Researcher: An arginine stands out on the target, Holo from an unclassified Streptomyces, where both antibody chains meet it.

The target sequence is MSRPVTQVKEWILRRHPDRSDIPADLDLIENRLIDSLAFAEFLFLLEELSGRSIDRDNLQVDDFRTLTSIEEKFLGVVAR

The starting Fv is VH: QVQLQHSGGGLEQPGGSLRISCAASGFTLDDGDMSWVRQAPGKGLQWVSTILVIFNYIHYADSVRGRFTVSRDTSKNMVYLQMNSLRVEDTALYYCVKEDEDGDFWGQGTLVTVSS VL: DIQMTQSPATLSVSPGETVTLSCRASQSIDRLDAWYRHKAGQAPMILVSGASNLASGAPARFSGSGYGTEFTLTITSLQSEDFAVYYCLQTRESPYTFGQGTKVEVK

This is the structural model for those sequences.
């Protein structure tokens, strides 16, 4: 079982088959690696990987800009 | 049907400001990405800026970042390009472009001339 | 930045010929490429999206192919309106970039 951030990277890469890798600091938004059609499914993926709900009313674009930002914001271990 | 109607344009001096606009009909602004593309006299096409549907995120070509600002008025279904600190090299025909699943749609363009 | 390099710069051909235009990306890009025809005095017209999808309203004589770094546009049986400048576009990474254009002119 791969790390959660690796599963996020692989999910994105499956939608972009001619890209072999995504650097951790590459801007995912400006480079259309996550678009509005896929965004709801992407949020469900993050909830599944983290085991917690994401507050859809308080989403900030900067949290989704890079794999690093996604890992820091959503994929850390949180006691609930 | 999608229509993109340009307005604004004209002559400005270097260092001046100008706002150009594009009125969309046949779609709302939140159902497709929109871009500004320009063509300087005798040159090819150059991307200027895009507003993405996702987060309404806006990004710019390096040559205009910090000087140009895209905005929209959803009640009027319009997108604007505010151009500040104009330079002679900003002289171009400016197109607004709506990206769509089946292709894209271009306005007819608005001429901006920057000269002293 | 991704540079798009078109070849040839100019192509002199006769009506009715079949031609192939090339566009090369400086690094691998996905299917978000577009091909445009730009006739003087008119807005650019999209011909092909996603490397190979004929755009709505584009004539059937246009076809695109390619993946990764190499892309082609083929025009079969070239018509009078096809004497124009052609551009490729990548939107895979910001900044979005056009190729420098290929001018197709009458021989």
């Amino acid at each position: 079982m791969s790390r959660p951030v690796t599963q996020v990277k692989e999910w994105i890469l499956r939608r972009h088959p001619d890209r072999s890798d995504i650097p951790a600091d590459l801007d995912l938004i400006e480079n259309r690696l996550i678009d509005s059609l896929a965004f709801a499914e992407f949020l469900f993926l993050l909830e599944e990987l983290s085991g917690r709900s994401i507050d859809r009313d308080n989403l900030q674009v900067d949290d989704f800009r890079t794999l690093t930002s996604i890992e820091e914001k959503f994929l850390g271990v949180v006691a609930r | 049907q999608v229509q993109l109607q340009h307005s604004g344009g004209g002559l400005e001096q270097p260092g001046g400001s100008l706002r150009i606009s594009c009125a969309a009909s046949g779609f709302t602004l939140d159902d497709g990405d929109m871009s500004w593309v320009r063509q300087a006299p005798g040159k090819g096409l150059q991307w200027v800026s895009t507003i993405l549907v996702i987060f309404n995120y806006i990004h710019y070509a390096d040559s205009v970042r910090g000087r140009f600002t895209v905005s929209r008025d959803t009640s009027k279904n319009m997108v604007y390009l505010q151009m500040n600190s104009l330079r002679v090299e900003d002289t171009a025909l400016y197109y607004c472009v709506k990206e769509d699943e089946d292709g894209d749609f271009w306005g007819q363009g608005t001429l901006v001339t920057v000269s002293s | 930045d991704i540079q798009m390099t078109q070849s040839p710069a100019t192509l002199s051909v006769s009506p009715g010929e079949t031609v192939t235009l090339s566009c090369r990306a400086s690094q691998s890009i996905d299917r978000l490429d577009a091909w445009y025809r730009h006739k003087a005095g008119q807005a650019p017209m999209i011909l092909v999206s996603g490397a190979s999808n004929l755009a709505s309203g584009a004539p059937a004589r246009f076809s695109g192919s390619g993946y990764g770094t190499e892309f082609t546009l083929t025009i079969t049986s070239l018509q009078s309106e096809d004497f124009a400048v052609y551009y490729c576009l990548q939107t895979r990474e910001s900044p979005y970039t056009f190729g420098q254009g290929t001018k197709v002119e009458v021989k």

Modeller: That is Arg32. Numbering is sequential along each chain; binder residues carry HC (heavy) or LC (light), and all others are the target's. Every structure and binding effect here is predicted by a model, not measured in a laboratory.

Researcher: Do HC Ile54 to Trp and LC Arg92 to His reduce binding?

Modeller: Yes, sharply, in the prediction. HC Ile54 lies against Ile29, Ile34, Asp35, Ser36 and Phe39, while LC Arg92 forms a salt bridge with Asp18. The variant has no reliable placement, perhaps because tryptophan crowds that patch, though either substitution could be responsible.

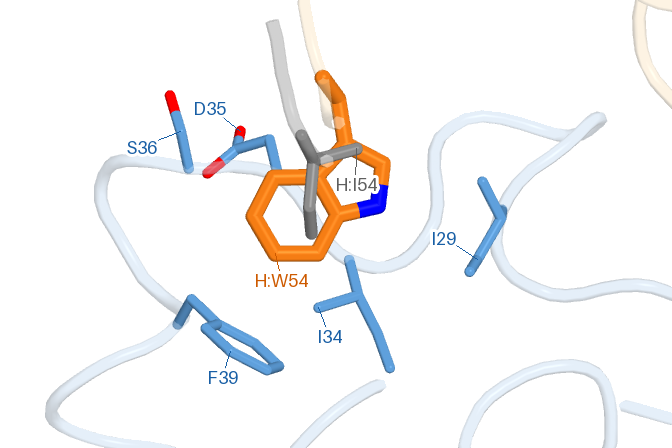
HC Ile54 to Trp beside Ile29, Ile34 and Phe39, with the old side chain gray, the new orange and target residues blue. Only one of the repeated predictions is pictured each time, with dashes for its possible hydrogen bonds; a bond that most other predictions lack is treated as absent in the text.

Researcher: Is the variant with HC Leu52 to Gly and HC Glu99 to Asp stronger or weaker than the parent sequence?

Modeller: Much weaker, by prediction, with no settled pose. Glycine removes the side chain covering Ile29, and the shorter aspartate may not preserve the HC Glu99 salt bridge to Arg32.

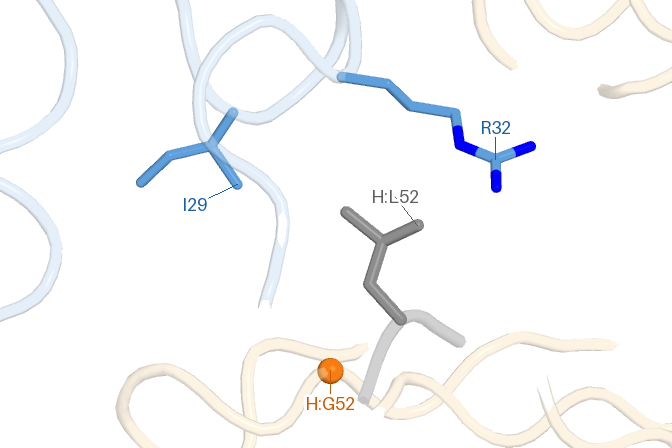
HC Leu52 to Gly, with Ile29 and Arg32.

Researcher: Would HC Ile54 to Arg and HC Phe55 to Met help or hurt?

Modeller: Hurt badly, the model suggests, leaving the docking uncertain. HC Phe55 rests against Phe39, Leu59, Gln60, Val61 and Phe64. Losing that ring while putting a charge next door probably suits this largely nonpolar surface poorly.

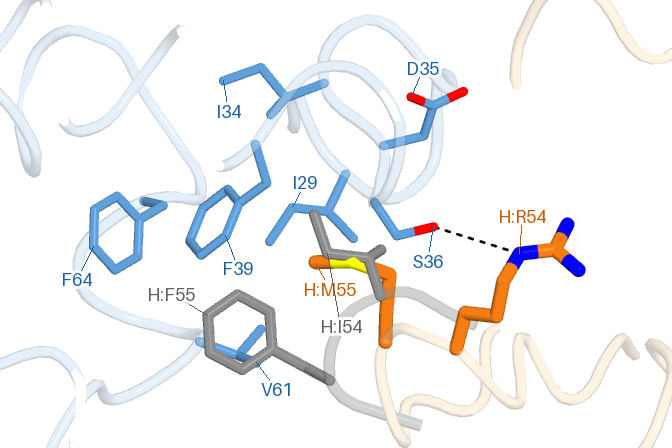
HC Ile54 to Arg and HC Phe55 to Met near Ile34, Phe39 and Phe64.

Researcher: Would HC Thr50 to Asp and HC Tyr57 to Asn tighten or loosen the grip?

Modeller: Loosen it greatly, as modelled, with no dependable pose. HC Thr50 only grazes Arg32, but HC Tyr57 covers Ile29 and Val61 and hydrogen-bonds to Glu30 and Arg65. Asparagine is probably too short to do both jobs.

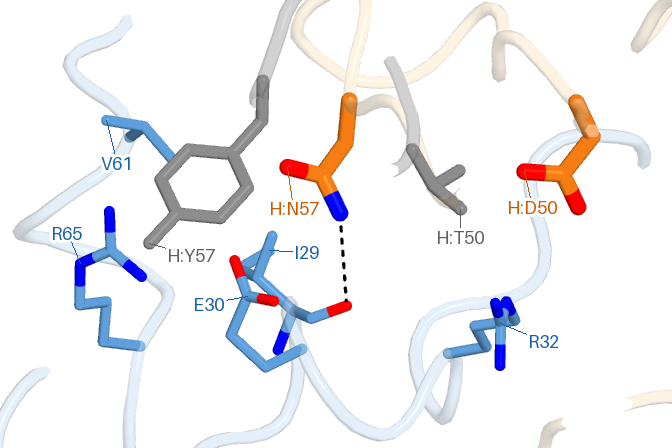
HC Thr50 to Asp and HC Tyr57 to Asn, with Glu30, Arg32 and Arg65.

Researcher: Do HC Phe55 to Ile and LC Ser94 to Tyr reduce binding?

Modeller: Yes, predicted binding falls. HC Ile55 keeps the nonpolar partners but loses Gln60, and LC Tyr94 gives up a backbone hydrogen bond to Asn31. The binder shifts, pulling HC Leu52 and HC Ile54 off Ile29. New hydrogen bonds to Ser36 apparently do not compensate.

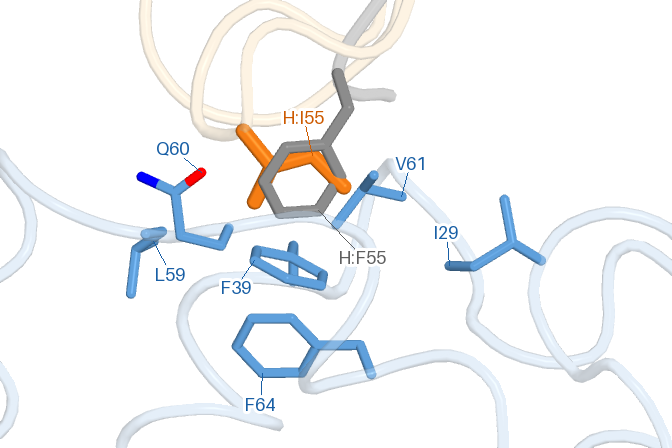
HC Phe55 to Ile among Phe39, Leu59, Val61 and Phe64.

Researcher: With HC Tyr57 to Trp and LC Arg92 to Lys, is the design stronger or weaker?

Modeller: Far weaker in the model, which cannot place it confidently. Lysine keeps the charge near Asp18, while tryptophan is bulkier and lacks tyrosine's hydroxyl. That might disrupt bonding to Glu30 and Arg65, but neither substitution is isolated.

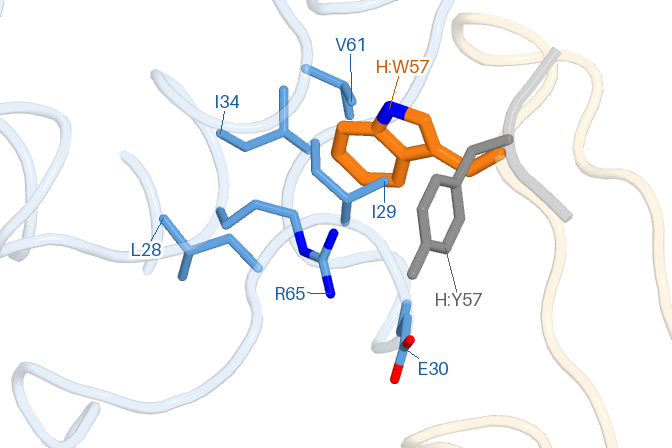
HC Tyr57 to Trp near Glu30 and Arg65, with the variant overlaid on the parent sequence's pose.

Researcher: Would HC Ile54 to Val with LC Arg92 to Lys help or hurt?

Modeller: Hurt considerably, by prediction, again without a trustworthy pose. Valine may underfill the space by Ile34 and Phe39. However, this design and the previous one share the lysine, which could be the problem.

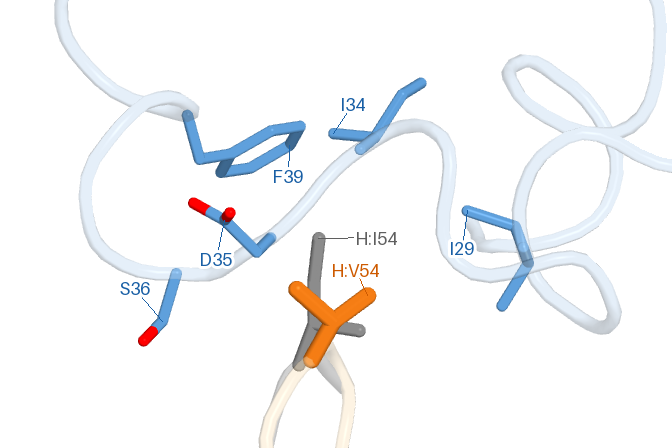
HC Ile54 to Val beside Ile29, Ile34 and Phe39.

Researcher: Would LC Thr91 to Asn and LC Arg92 to Ser tighten or loosen the grip?

Modeller: Neither, the prediction suggests, so the parent sequence stays the starting one. LC Asn91 touches Arg32 without threonine's hydrogen bond. LC Ser92 loses the Asp18 salt bridge but removes a positive charge beside Arg19, which now pairs with LC Asp30. These effects may cancel.

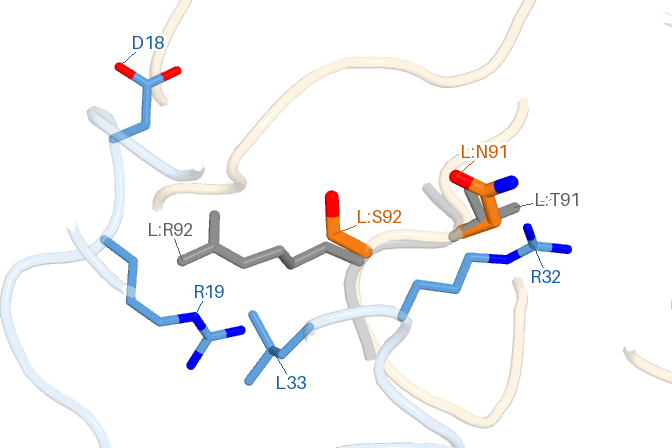
LC Thr91 to Asn and LC Arg92 to Ser, with Asp18, Arg19 and Arg32.

Researcher: Do HC Asp104 to Glu and LC Tyr96 to Pro reduce binding?

Modeller: Yes, computed binding drops and the pose becomes uncertain. HC Asp104 has no lasting target contact, whereas LC Tyr96 hydrogen-bonds to Arg32 and the Glu30 backbone. Proline cannot supply those bonds, which may matter in this background.

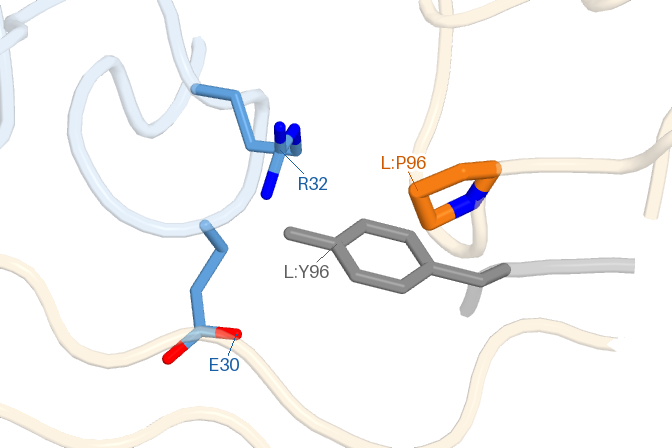
LC Tyr96 to Pro near Glu30 and Arg32.

Researcher: Do HC Gly32 to Val and LC Arg92 to Phe make a stronger or weaker binder?

Modeller: Stronger, as predicted, and both are carried forward. LC Phe92 loses the Asp18 salt bridge but lies against Arg19, without charge repulsion, and hydrogen-bonds to it through the backbone. HC Leu52 also gains contact with Arg32. HC Val32 has no steady target contact, though it could contribute indirectly.

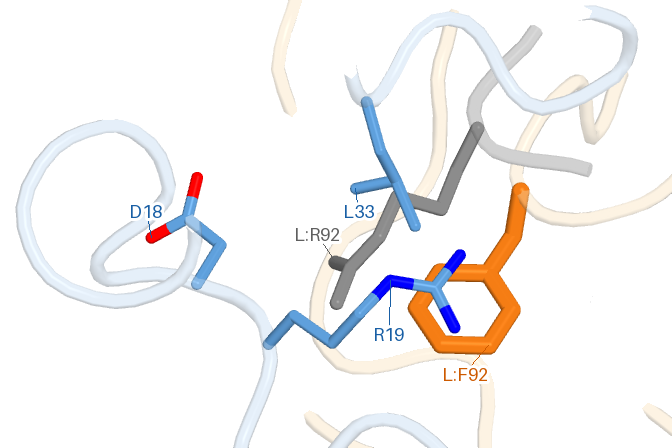
LC Arg92 to Phe beside Asp18 and Arg19.

Researcher: Would HC Leu29 to Val and LC Leu32 to Ala help or hurt?

Modeller: Help greatly, in the model, giving a new parent sequence. Neither leucine holds the target, and of the replacements only LC Ala32 brushes it, at Asp18. Smaller side chains may let the loops resettle: LC Arg31 gains a backbone hydrogen bond with Asp18, LC Tyr96 one to the Asn31 backbone, and HC Thr50 bonds to Arg32. Meanwhile, HC Asp33 loses its Arg32 salt bridge, and HC Ile54 leaves Asp35 and Ser36.

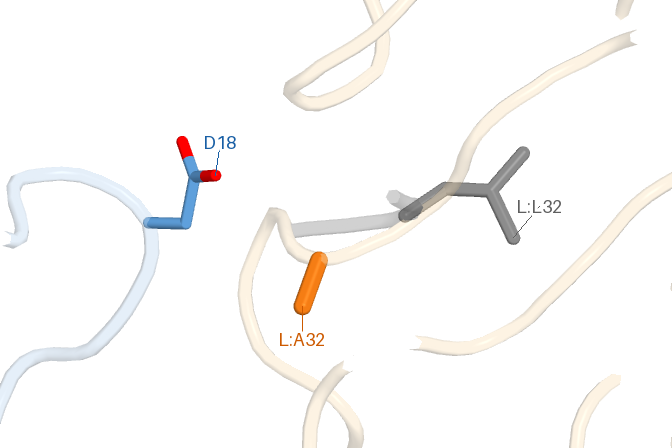
LC Leu32 to Ala near Asp18, with the old binder overlaid on the new pose.

Researcher: Would HC Ile54 to Leu, HC Asn56 to Ser, HC Asp102 to Ser and LC Tyr96 to Pro tighten or loosen the grip?

Modeller: Tighten it, by prediction, and all are kept. HC Leu54 retains Ile34 and Phe39, trading Ile29 for Ser36. Neither new serine engages the target. LC Pro96 gives up Asn31 and Arg32, and the HC Thr50 bond disappears, but HC Asp33 regains its salt bridge and joins HC Glu99 in packing against Arg32. The tyrosine seems dispensable here, though no single substitution can claim the gain.

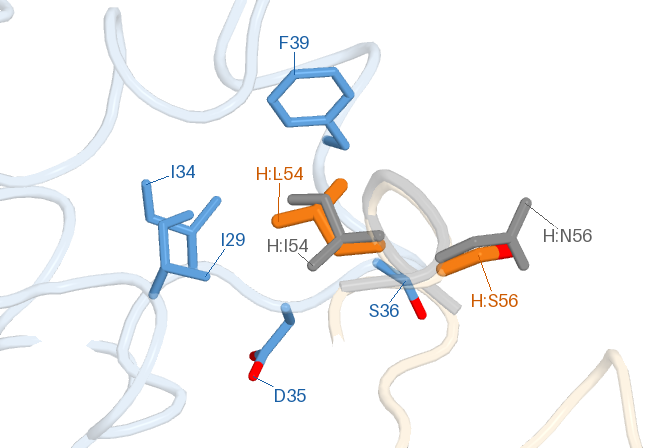
HC Ile54 to Leu and HC Asn56 to Ser, with Ile34, Ser36 and Phe39.

Researcher: Do HC Leu54 to Tyr, HC Phe55 to Leu, HC Glu101 to Asp and LC Asp30 to Leu reduce binding?

Modeller: Yes, steeply in the model, with no convincing pose. HC Glu101 only skims Leu37, but LC Asp30 hydrogen-bonds to Ser20, which a leucine side chain cannot do. Enlarging HC Leu54 while removing the neighbouring ring may also spoil the fit around Phe39.

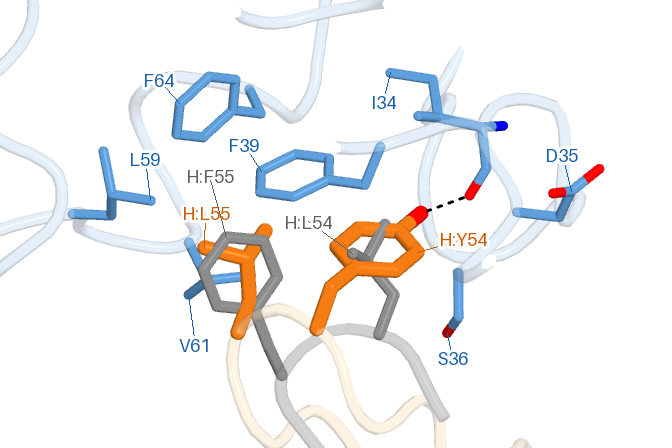
HC Leu54 to Tyr and HC Phe55 to Leu near Ile34, Phe39 and Phe64.

Researcher: Is the design with HC Val53 to Ala, HC Leu54 to Ile, HC Ser56 to Asn and LC Phe92 to Leu stronger or weaker?

Modeller: Weaker, the model predicts. HC Ala53 hardly reaches Ser36, HC Ile54 misses Ile34, and LC Ser94 slips off Glu30. HC Asn56 stays clear of the target, and LC Leu92 keeps the Arg19 contacts. Thinner packing may outweigh a new hydrogen bond from HC Asp33 to Ser36.

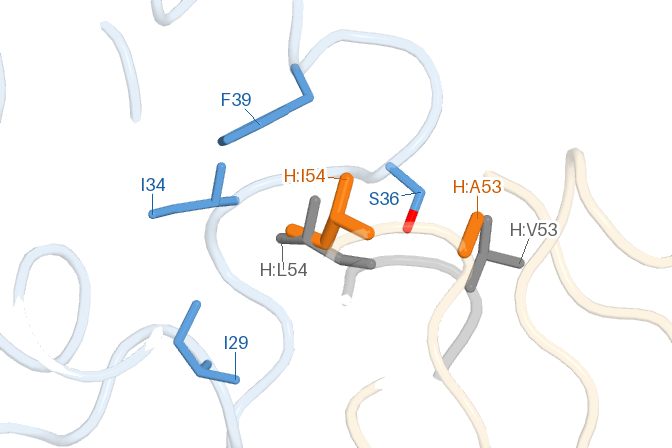
HC Val53 to Ala and HC Leu54 to Ile, with Ile34, Ser36 and Phe39.

Researcher: Would HC Asp33 to Asn, HC Phe55 to Gln, HC Glu99 to Asp and LC Ala32 to Gly help or hurt?

Modeller: Hurt severely, as computed, leaving no credible placement. One acid holding Arg32 is neutralized and the other shortened, while a polar amide replaces the ring against Phe39 and Phe64. Any of these could contribute, as could glycine loosening the loop near Asp18.

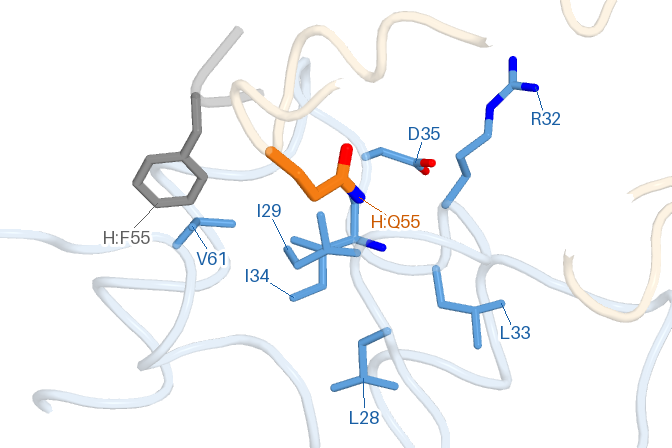
HC Phe55 to Gln near Ile29, Ile34 and Val61, with the variant overlaid on the parent sequence's pose.

Researcher: Which design is best overall?

Modeller: The one with HC Val29, Val32, Leu54, Ser56 and Ser102, plus LC Ala32, Phe92 and Pro96. Its modelled interface is confident, and its predicted binding is far better than at the start.

Its sequence is VH: QVQLQHSGGGLEQPGGSLRISCAASGFTVDDVDMSWVRQAPGKGLQWVSTILVLFSYIHYADSVRGRFTVSRDTSKNMVYLQMNSLRVEDTALYYCVKEDESGDFWGQGTLVTVSS VL: DIQMTQSPATLSVSPGETVTLSCRASQSIDRADAWYRHKAGQAPMILVSGASNLASGAPARFSGSGYGTEFTLTITSLQSEDFAVYYCLQTFESPPTFGQGTKVEVK

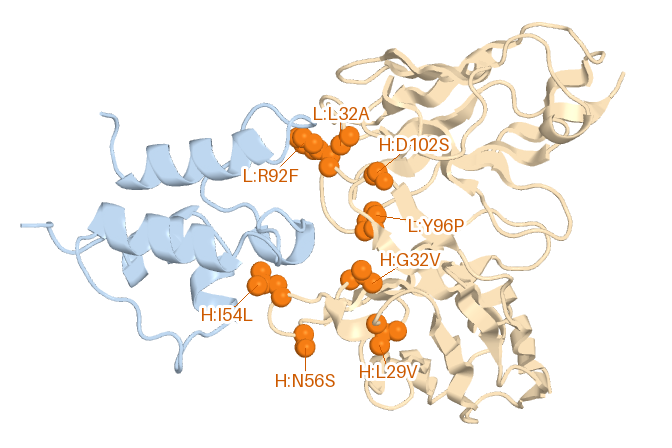
The final complex, with the target pale blue, the binder pale orange and side chains that differ from the start as orange spheres.

Researcher: What does this target want from a binder?

Modeller: The predictions favor acids at HC Asp33 and HC Glu99 around Arg32, and nonpolar side chains at HC Leu52, Val53, Leu54 and Phe55 across the surface formed by Ile29, Ile34, Phe39 and Phe64. HC Tyr57 supplies both packing and hydrogen bonds to Glu30 and Arg65. Along the loop from Pro17 to Ser20, they favor hydrogen bonds from LC Asp30 and LC Arg31, an uncharged LC Phe92 against Arg19, and a small LC Ala32, while LC Ser94 bonds to Asn31 through its backbone.

They argue against bulky rings or charge in place of HC Leu54, replacing HC Phe55 or HC Tyr57, and shortening HC Glu99. Since every design combines substitutions, these preferences remain inferences.